# Mutations in a minibinder modelled against ribosomal protein bS6

The target was the bacterial small ribosomal subunit protein bS6.

Target sequence: MKKYELMTIAKITLGEDGARALSNSIKDLISSTKGKVLNSDFWGKRKFAYEINHNQEGFYEVIDFEIEADAVATLKNQLNLQDGLVRYLISATK

Starting binder sequence: GFVFKMSRRAARYFVMSIWNLAGEKGVKNVDIEVAPDEDDENYDDEDLQSYVVVVSDVPDFTREELDYLYERALELANQ

Predicted starting complex, target first:
């Protein structure tokens, strides 16, 4: 298995409870692709950019996980089907 | 594309700041890649390992805007 980091933004319209439910669904997707969640850090609502009007609001999370490298494409395909997920990035880590 | 080096913690803030600004600008496509810097002299030190962030396909972003978000990410990582 190789280590990865998943960064996500969930739709603000889900609310905190909906975003946490989506987070759990994403962790289940990692497990269903034979990966293992190592840690998750739910950041909640965040604004990082200098501009303050009508920016990309949402619920932010960072999930550390392990998976076989050849299963990453399958995980991406499953993530692309998640309606409440605005953006995500999978990055290899050490 | 634009290449930046930073800590893992700063990379998280940087990526999310780029996404936040992309949302504000109404930009759908921002290609971001993040990987450990294999040429870093601290490569075997998990806590000190530098990461490389490559930002591509950003015609609506200026270098100045990206540099600002980078500096902000370094500040957030140090708090």
């Amino acid at each position: 298995m190789k280590k990865y980091e998943l960064m996500t933004i969930a739709k603000i319209t889900l609310g905190e409870d909906g975003a946490r439910a989506l987070s759990n669904s994403i962790k289940d997707l990692i497990s269903s692709t034979k990966g293992k969640v190592l840690n998750s850090d739910f950041w909640g609502k965040r604004k990082f950019a200098y501009e303050i009007n009508h920016n990309q609001e949402g619920f932010y999370e960072v999930i550390d996980f392990e998976i076989e490298a050849d299963a990453v494409a399958t995980l991406k395909n499953q993530l692309n089907l998640q309606d409440g997920l605005v953006r995500y990035l999978i990055s290899a880590t050490k | 594309g634009f290449v930046f080096k930073m800590s893992r913690r700063a990379a998280r803030y940087f990526v999310m700041s780029i996404w936040n600004l992309a949302g504000e600008k109404g930009v759908k496509n921002v290609d971001i890649e993040v990987a450990p810097d294999e040429d870093d002299e601290n490569y075997d030190d998990e806590d000190l390992q530098s990461y490389v962030v490559v930002v591509s396909d950003v015609p609506d972003f200026t270098r100045e805007e990206l540099d600002y978000l980078y500096e902000r990410a370094l500040e957030l990582a140090n708090q």

All structures and outcomes were computational predictions, and none was measured in the laboratory.

## E24D + L69I

Binder E24, in helix 1, lay near the like-charged target E51, while L69, in helix 2, grazed target A49. Predicted affinity was essentially unchanged, and the starting design remained the running best. D24 brushed the target loop from N53 to Q56, and I69 rested against target Y50, but neither contact brought an evident gain.

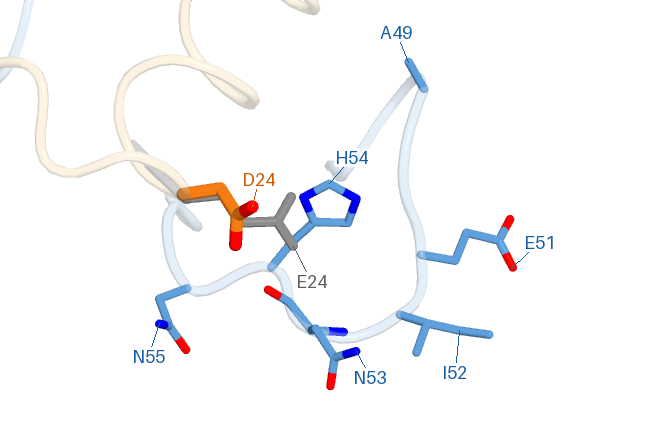
E24D near target E51 and I52 through N55, with the old side chain gray, the new one orange and target residues blue. Each close-up shows one of several predicted models, with close polar atoms joined by dashes; the description keeps to bonds found in a majority of the models.

## L21P

L21, in binder helix 1, had no consistent contact with the target. With proline there, the modelled interaction became much weaker, and the mutation was dropped. P21 only skimmed target Q56 and V86, and the binder shifted toward target Y50 and N53, losing its backbone hydrogen bonds to target R87 and its packing on L89. Proline lacks a backbone amide hydrogen and probably distorted the helix.

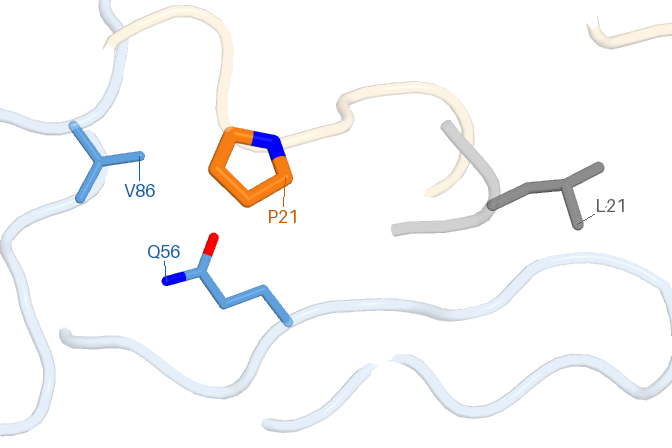
L21P with target Q56 and V86, the old binder overlaid on the new pose.

## V34K

V34, in binder strand 2, packed against target S91. The lysine candidate was predicted to bind more weakly and was set aside. K34 reached toward target T93 and K94, while binder P36 lost contact with T93 and binder K28 lost its backbone hydrogen bond to target R87. A long, charged side chain may have been a poor substitute for compact nonpolar packing, especially near another lysine.

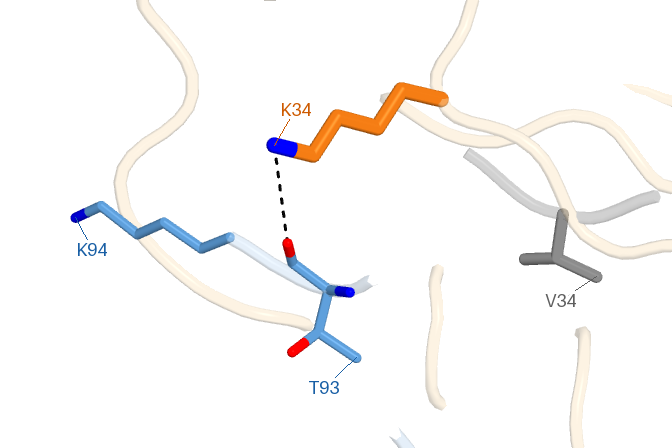
V34K with target T93 and K94, the old binder overlaid on the new pose.

## R12M + L76M

Binder R12, in helix 1, lay across target E5, M7, W43 and V62 and formed salt bridges with E5 and D64. L76, in binder helix 2, made marginal contact with target F48. This candidate was far less likely to bind, by the model, and was discarded. It could not be placed reliably on the target. Loss of the arginine's salt bridges was a plausible cause, although the two mutations were not tested separately.

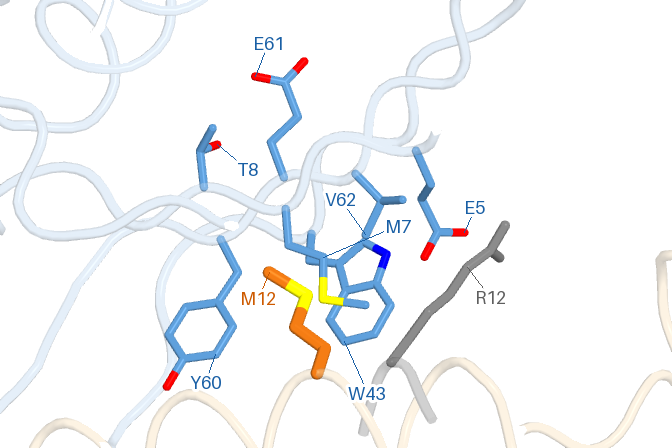
R12M with target E5, M7, W43, Y60 and V62.

## Y43M

Y43, in a binder loop, contacted target K94 through both packing and a backbone hydrogen bond. Methionine left predicted affinity about level, so the starting design was retained. M43 preserved the hydrogen bond without the packing, suggesting that the aromatic ring contributed little.

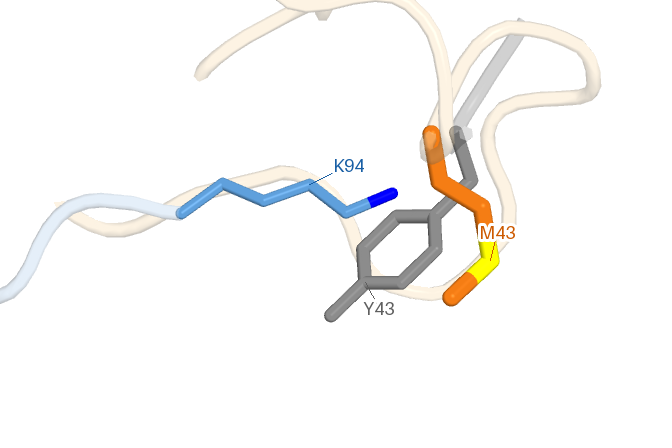
Y43M beside target K94.

## M16F

Binder M16, in helix 1, sat against target M7, W43, F48 and Y60. The modelled interaction became stronger, and M16F entered the running best. F16 kept those contacts and also reached target V62, while binder L69 gained packing on target Y50. A broad, rigid ring probably filled this aromatic-rich patch better than flexible methionine.

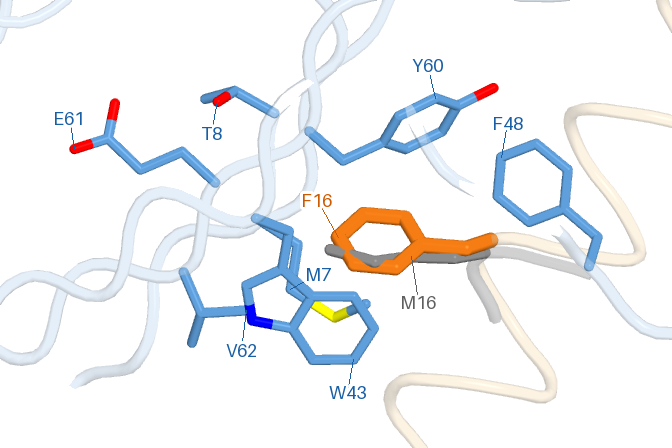
M16F among target M7, W43, F48, Y60 and V62.

## V15W

V15, also in binder helix 1, rested on target M7 and L89. Predicted affinity fell sharply relative to the M16F design, which remained the running best. W15 extended to target I9, R87 and Y88, but binder W19 lost its packing on target M7, T8 and Y88. The new tryptophan apparently competed for space that the existing one, a helical turn away, already used well.

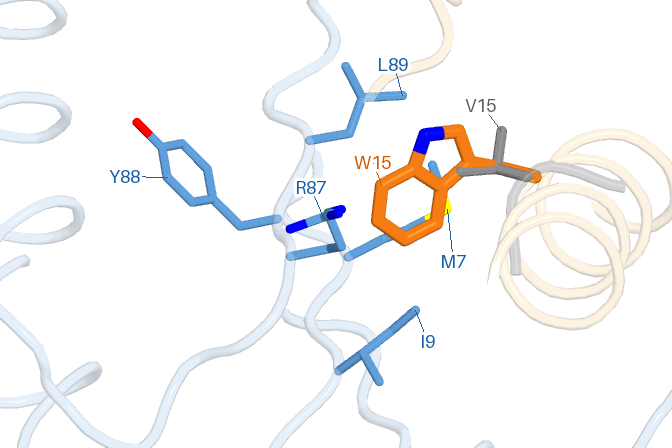
V15W with target M7, I9, R87, Y88 and L89.

## V34T

This candidate placed threonine where binder V34 packed on target S91. It was predicted to bind more weakly and was not kept. T34 formed a hydrogen bond with S91, while binder P36 and Q49 lost contact with target K94. As with lysine, adding polarity here seemed unfavorable, perhaps because the new bond did not repay the cost of removing water from the hydroxyl.

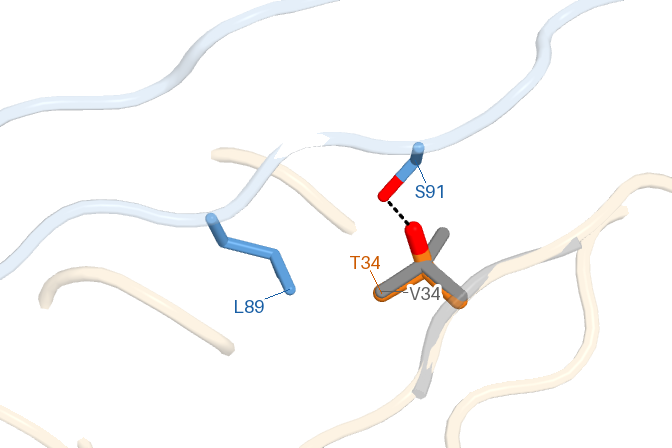
V34T beside target L89 and S91.

## N20H

N20, in binder helix 1, hydrogen-bonded to the backbone of target Q56. Histidine made no appreciable difference to the modelled interaction and was not carried forward. H20 lost that bond and lay loosely against target R46, K47, F48, Q56 and Y60, suggesting that the bond was dispensable or that these light contacts offset it.

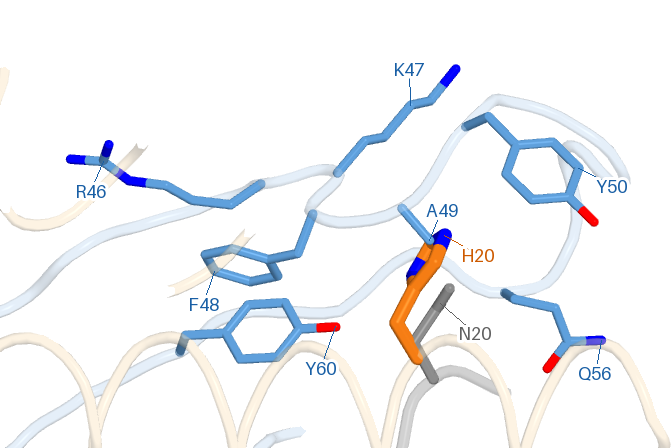
N20H with target R46, K47, F48, Q56 and Y60.

## R12H + W19E

Binder R12 packed on target E5, M7, W43 and V62 and formed a salt bridge with E5. W19, farther along helix 1, covered target M7, T8, I9, R87, Y88 and L89. The modelled interaction weakened greatly, and both mutations were rejected.

H12 retained the packing but replaced the salt bridge with a hydrogen bond. E19 formed a salt bridge with target R87 and abandoned the rest of the tryptophan's surface, while binder V15 and V34 lost contact with target L89 and S91, respectively. Lost hydrophobic burial was a likely contributor, though its share could not be separated from that of R12H.

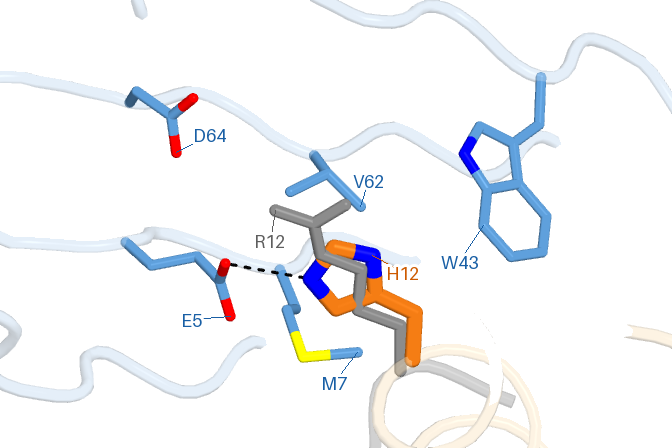
R12H with target E5, M7, W43, V62 and D64.

## V15I + Y51H

Binder V15 contacted target M7 and L89, and Y51, in binder strand 3, lightly touched target T93 and K94. Predicted affinity decreased, leaving the running best as it was. I15 had the same partners as valine, H51 made no lasting contact, and binder Q49 lost its packing on target K94. Crowding at position 15 or loosening near the target's C-terminus could have been responsible, but the contacts did not settle which.

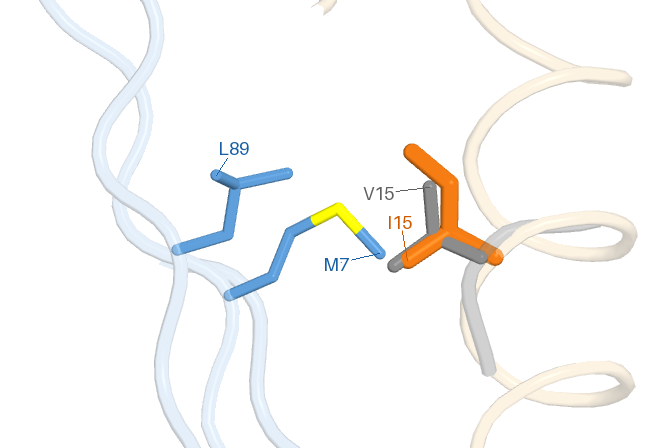
V15I beside target M7 and L89.

## R8Q + N20Q

In binder helix 1, R8 formed salt bridges with target E5 and D64 and packed on T93, while N20 hydrogen-bonded to the target Q56 backbone. The candidate was predicted to bind more tightly and became the running best, carrying both mutations alongside M16F.

Q8 made a hydrogen bond to target E5. Q20 hydrogen-bonded to target Y60 and the backbone of R46 and F48, and packed against I52 and Q56. Binder S17, E24 and R72 also gained contacts with this target loop. Glutamine's extra reach at position 20 may have secured the loop, but neither mutation was isolated, so the gain belonged to the pair.

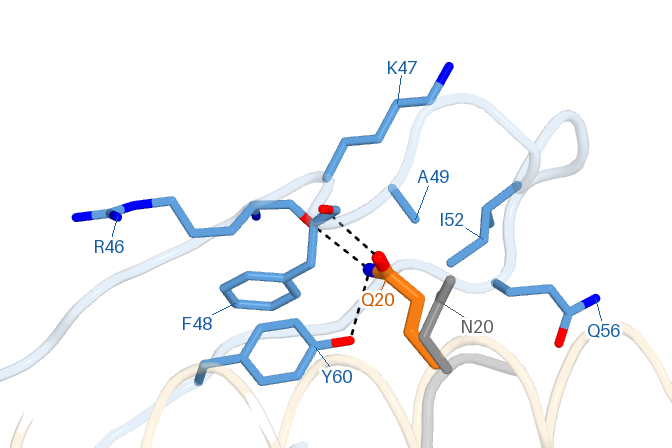
N20Q with target R46, F48, I52, Q56 and Y60.

## S17G

S17, in binder helix 1, lay against target F48. With glycine, the candidate was about as likely to bind, by the model, and serine was kept. G17 scarcely reached F48. Binder E24 lost its packing on target I52, and binder R72 lost its hydrogen bond to the target F48 backbone, suggesting that these contacts were not essential.

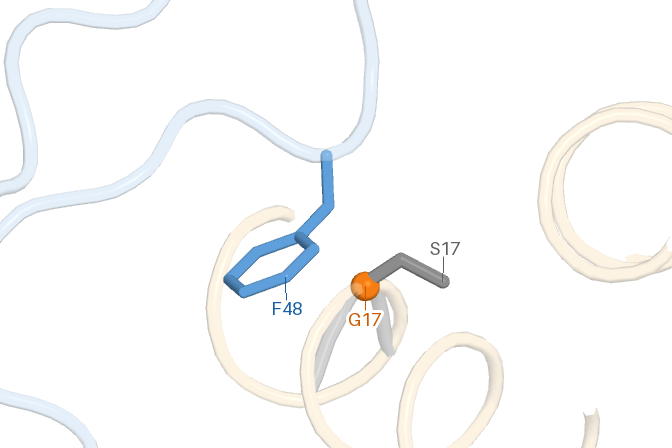
S17G beside target F48.

## Q49V

Q49, in a binder loop, packed against target K94. Predicted affinity increased, and Q49V was added to the running best. V49 contacted the same lysine, and binder Q20 gained packing on target F48. Valine may have suited the nonpolar stem of K94 or steadied the loop, although the contacts alone did not explain the gain.

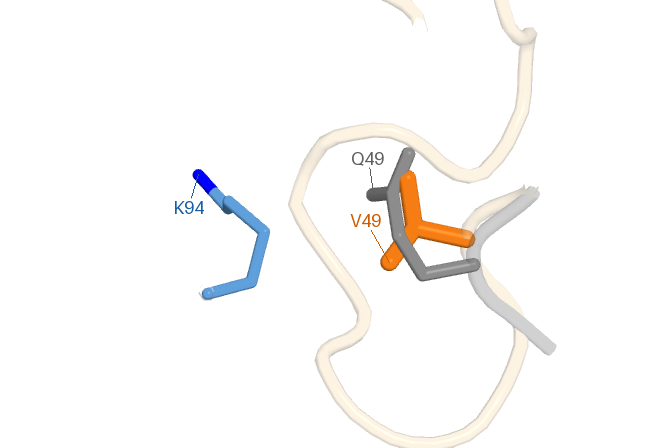
Q49V beside target K94.

## E46P

E46, in the same binder loop, formed a salt bridge with target K3 and lay against K94. The modelled interaction stayed at about the same strength, and glutamate was retained. P46 still packed on K94, but the salt bridge disappeared, as did the backbone hydrogen bond from binder Y43 to K94. The loop evidently tolerated proline, and these peripheral bonds probably added little.

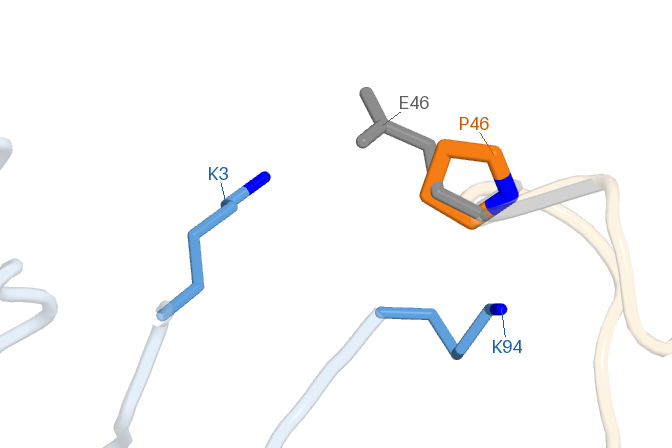
E46P with target K3 and K94.

## V34I

Binder V34, still packed on target S91, was replaced with isoleucine. Predicted affinity barely moved, and the mutation was not adopted. I34 kept the S91 contact and added target L89. Together with the lysine and threonine results, this suggested a preference for a branched nonpolar side chain, with no clear reward for extra size.

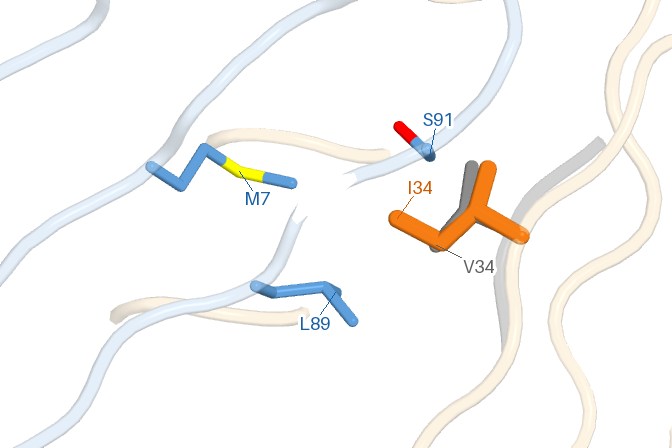
V34I with target M7, L89 and S91.

## Final design and target preferences

The best design overall carried R8Q + M16F + N20Q + Q49V. It had a confidently modelled interface and was predicted to bind much more tightly than the starting design.

Final binder sequence: GFVFKMSQRAARYFVFSIWQLAGEKGVKNVDIEVAPDEDDENYDDEDLVSYVVVVSDVPDFTREELDYLYERALELANQ

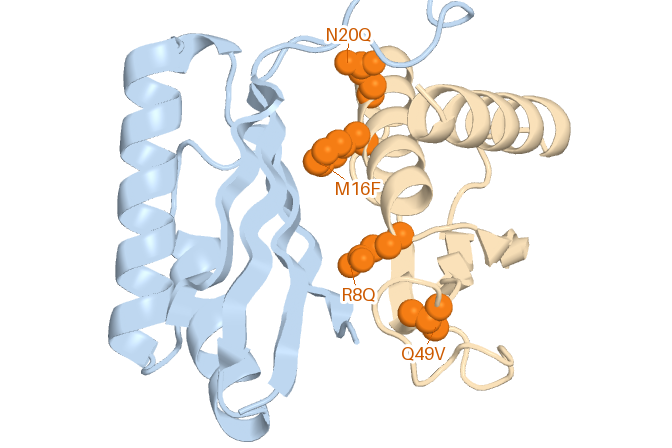
The final complex, with the target pale blue, the binder pale orange and side chains that differ from the start shown as orange spheres.

The predictions favored an intact binder helix 1 lying across the target's sheet. Phenylalanine at binder position 16 suited the patch around target M7, W43, F48, Y60 and V62, while tryptophan at 19 covered the surface from target I9 to L89, with a small valine beside it at 15. Arginine at 12 combined packing with a salt bridge to target E5, although the evidence for R12 and W19 came from paired mutations. Glutamines at 8 and 20 were favored together, hydrogen-bonding to target E5 and to the R46–Q56 loop, respectively.

Outside that helix, the predictions favored valine or isoleucine at binder position 34, against target S91, and valine at 49, against target K94. Binder positions 43 and 46 tolerated the substitutions tried, as did helix position 17. The changes to avoid, by the model, were proline at 21, a bulky residue at 15, polar or charged residues at 34, and combinations that removed R12 or W19.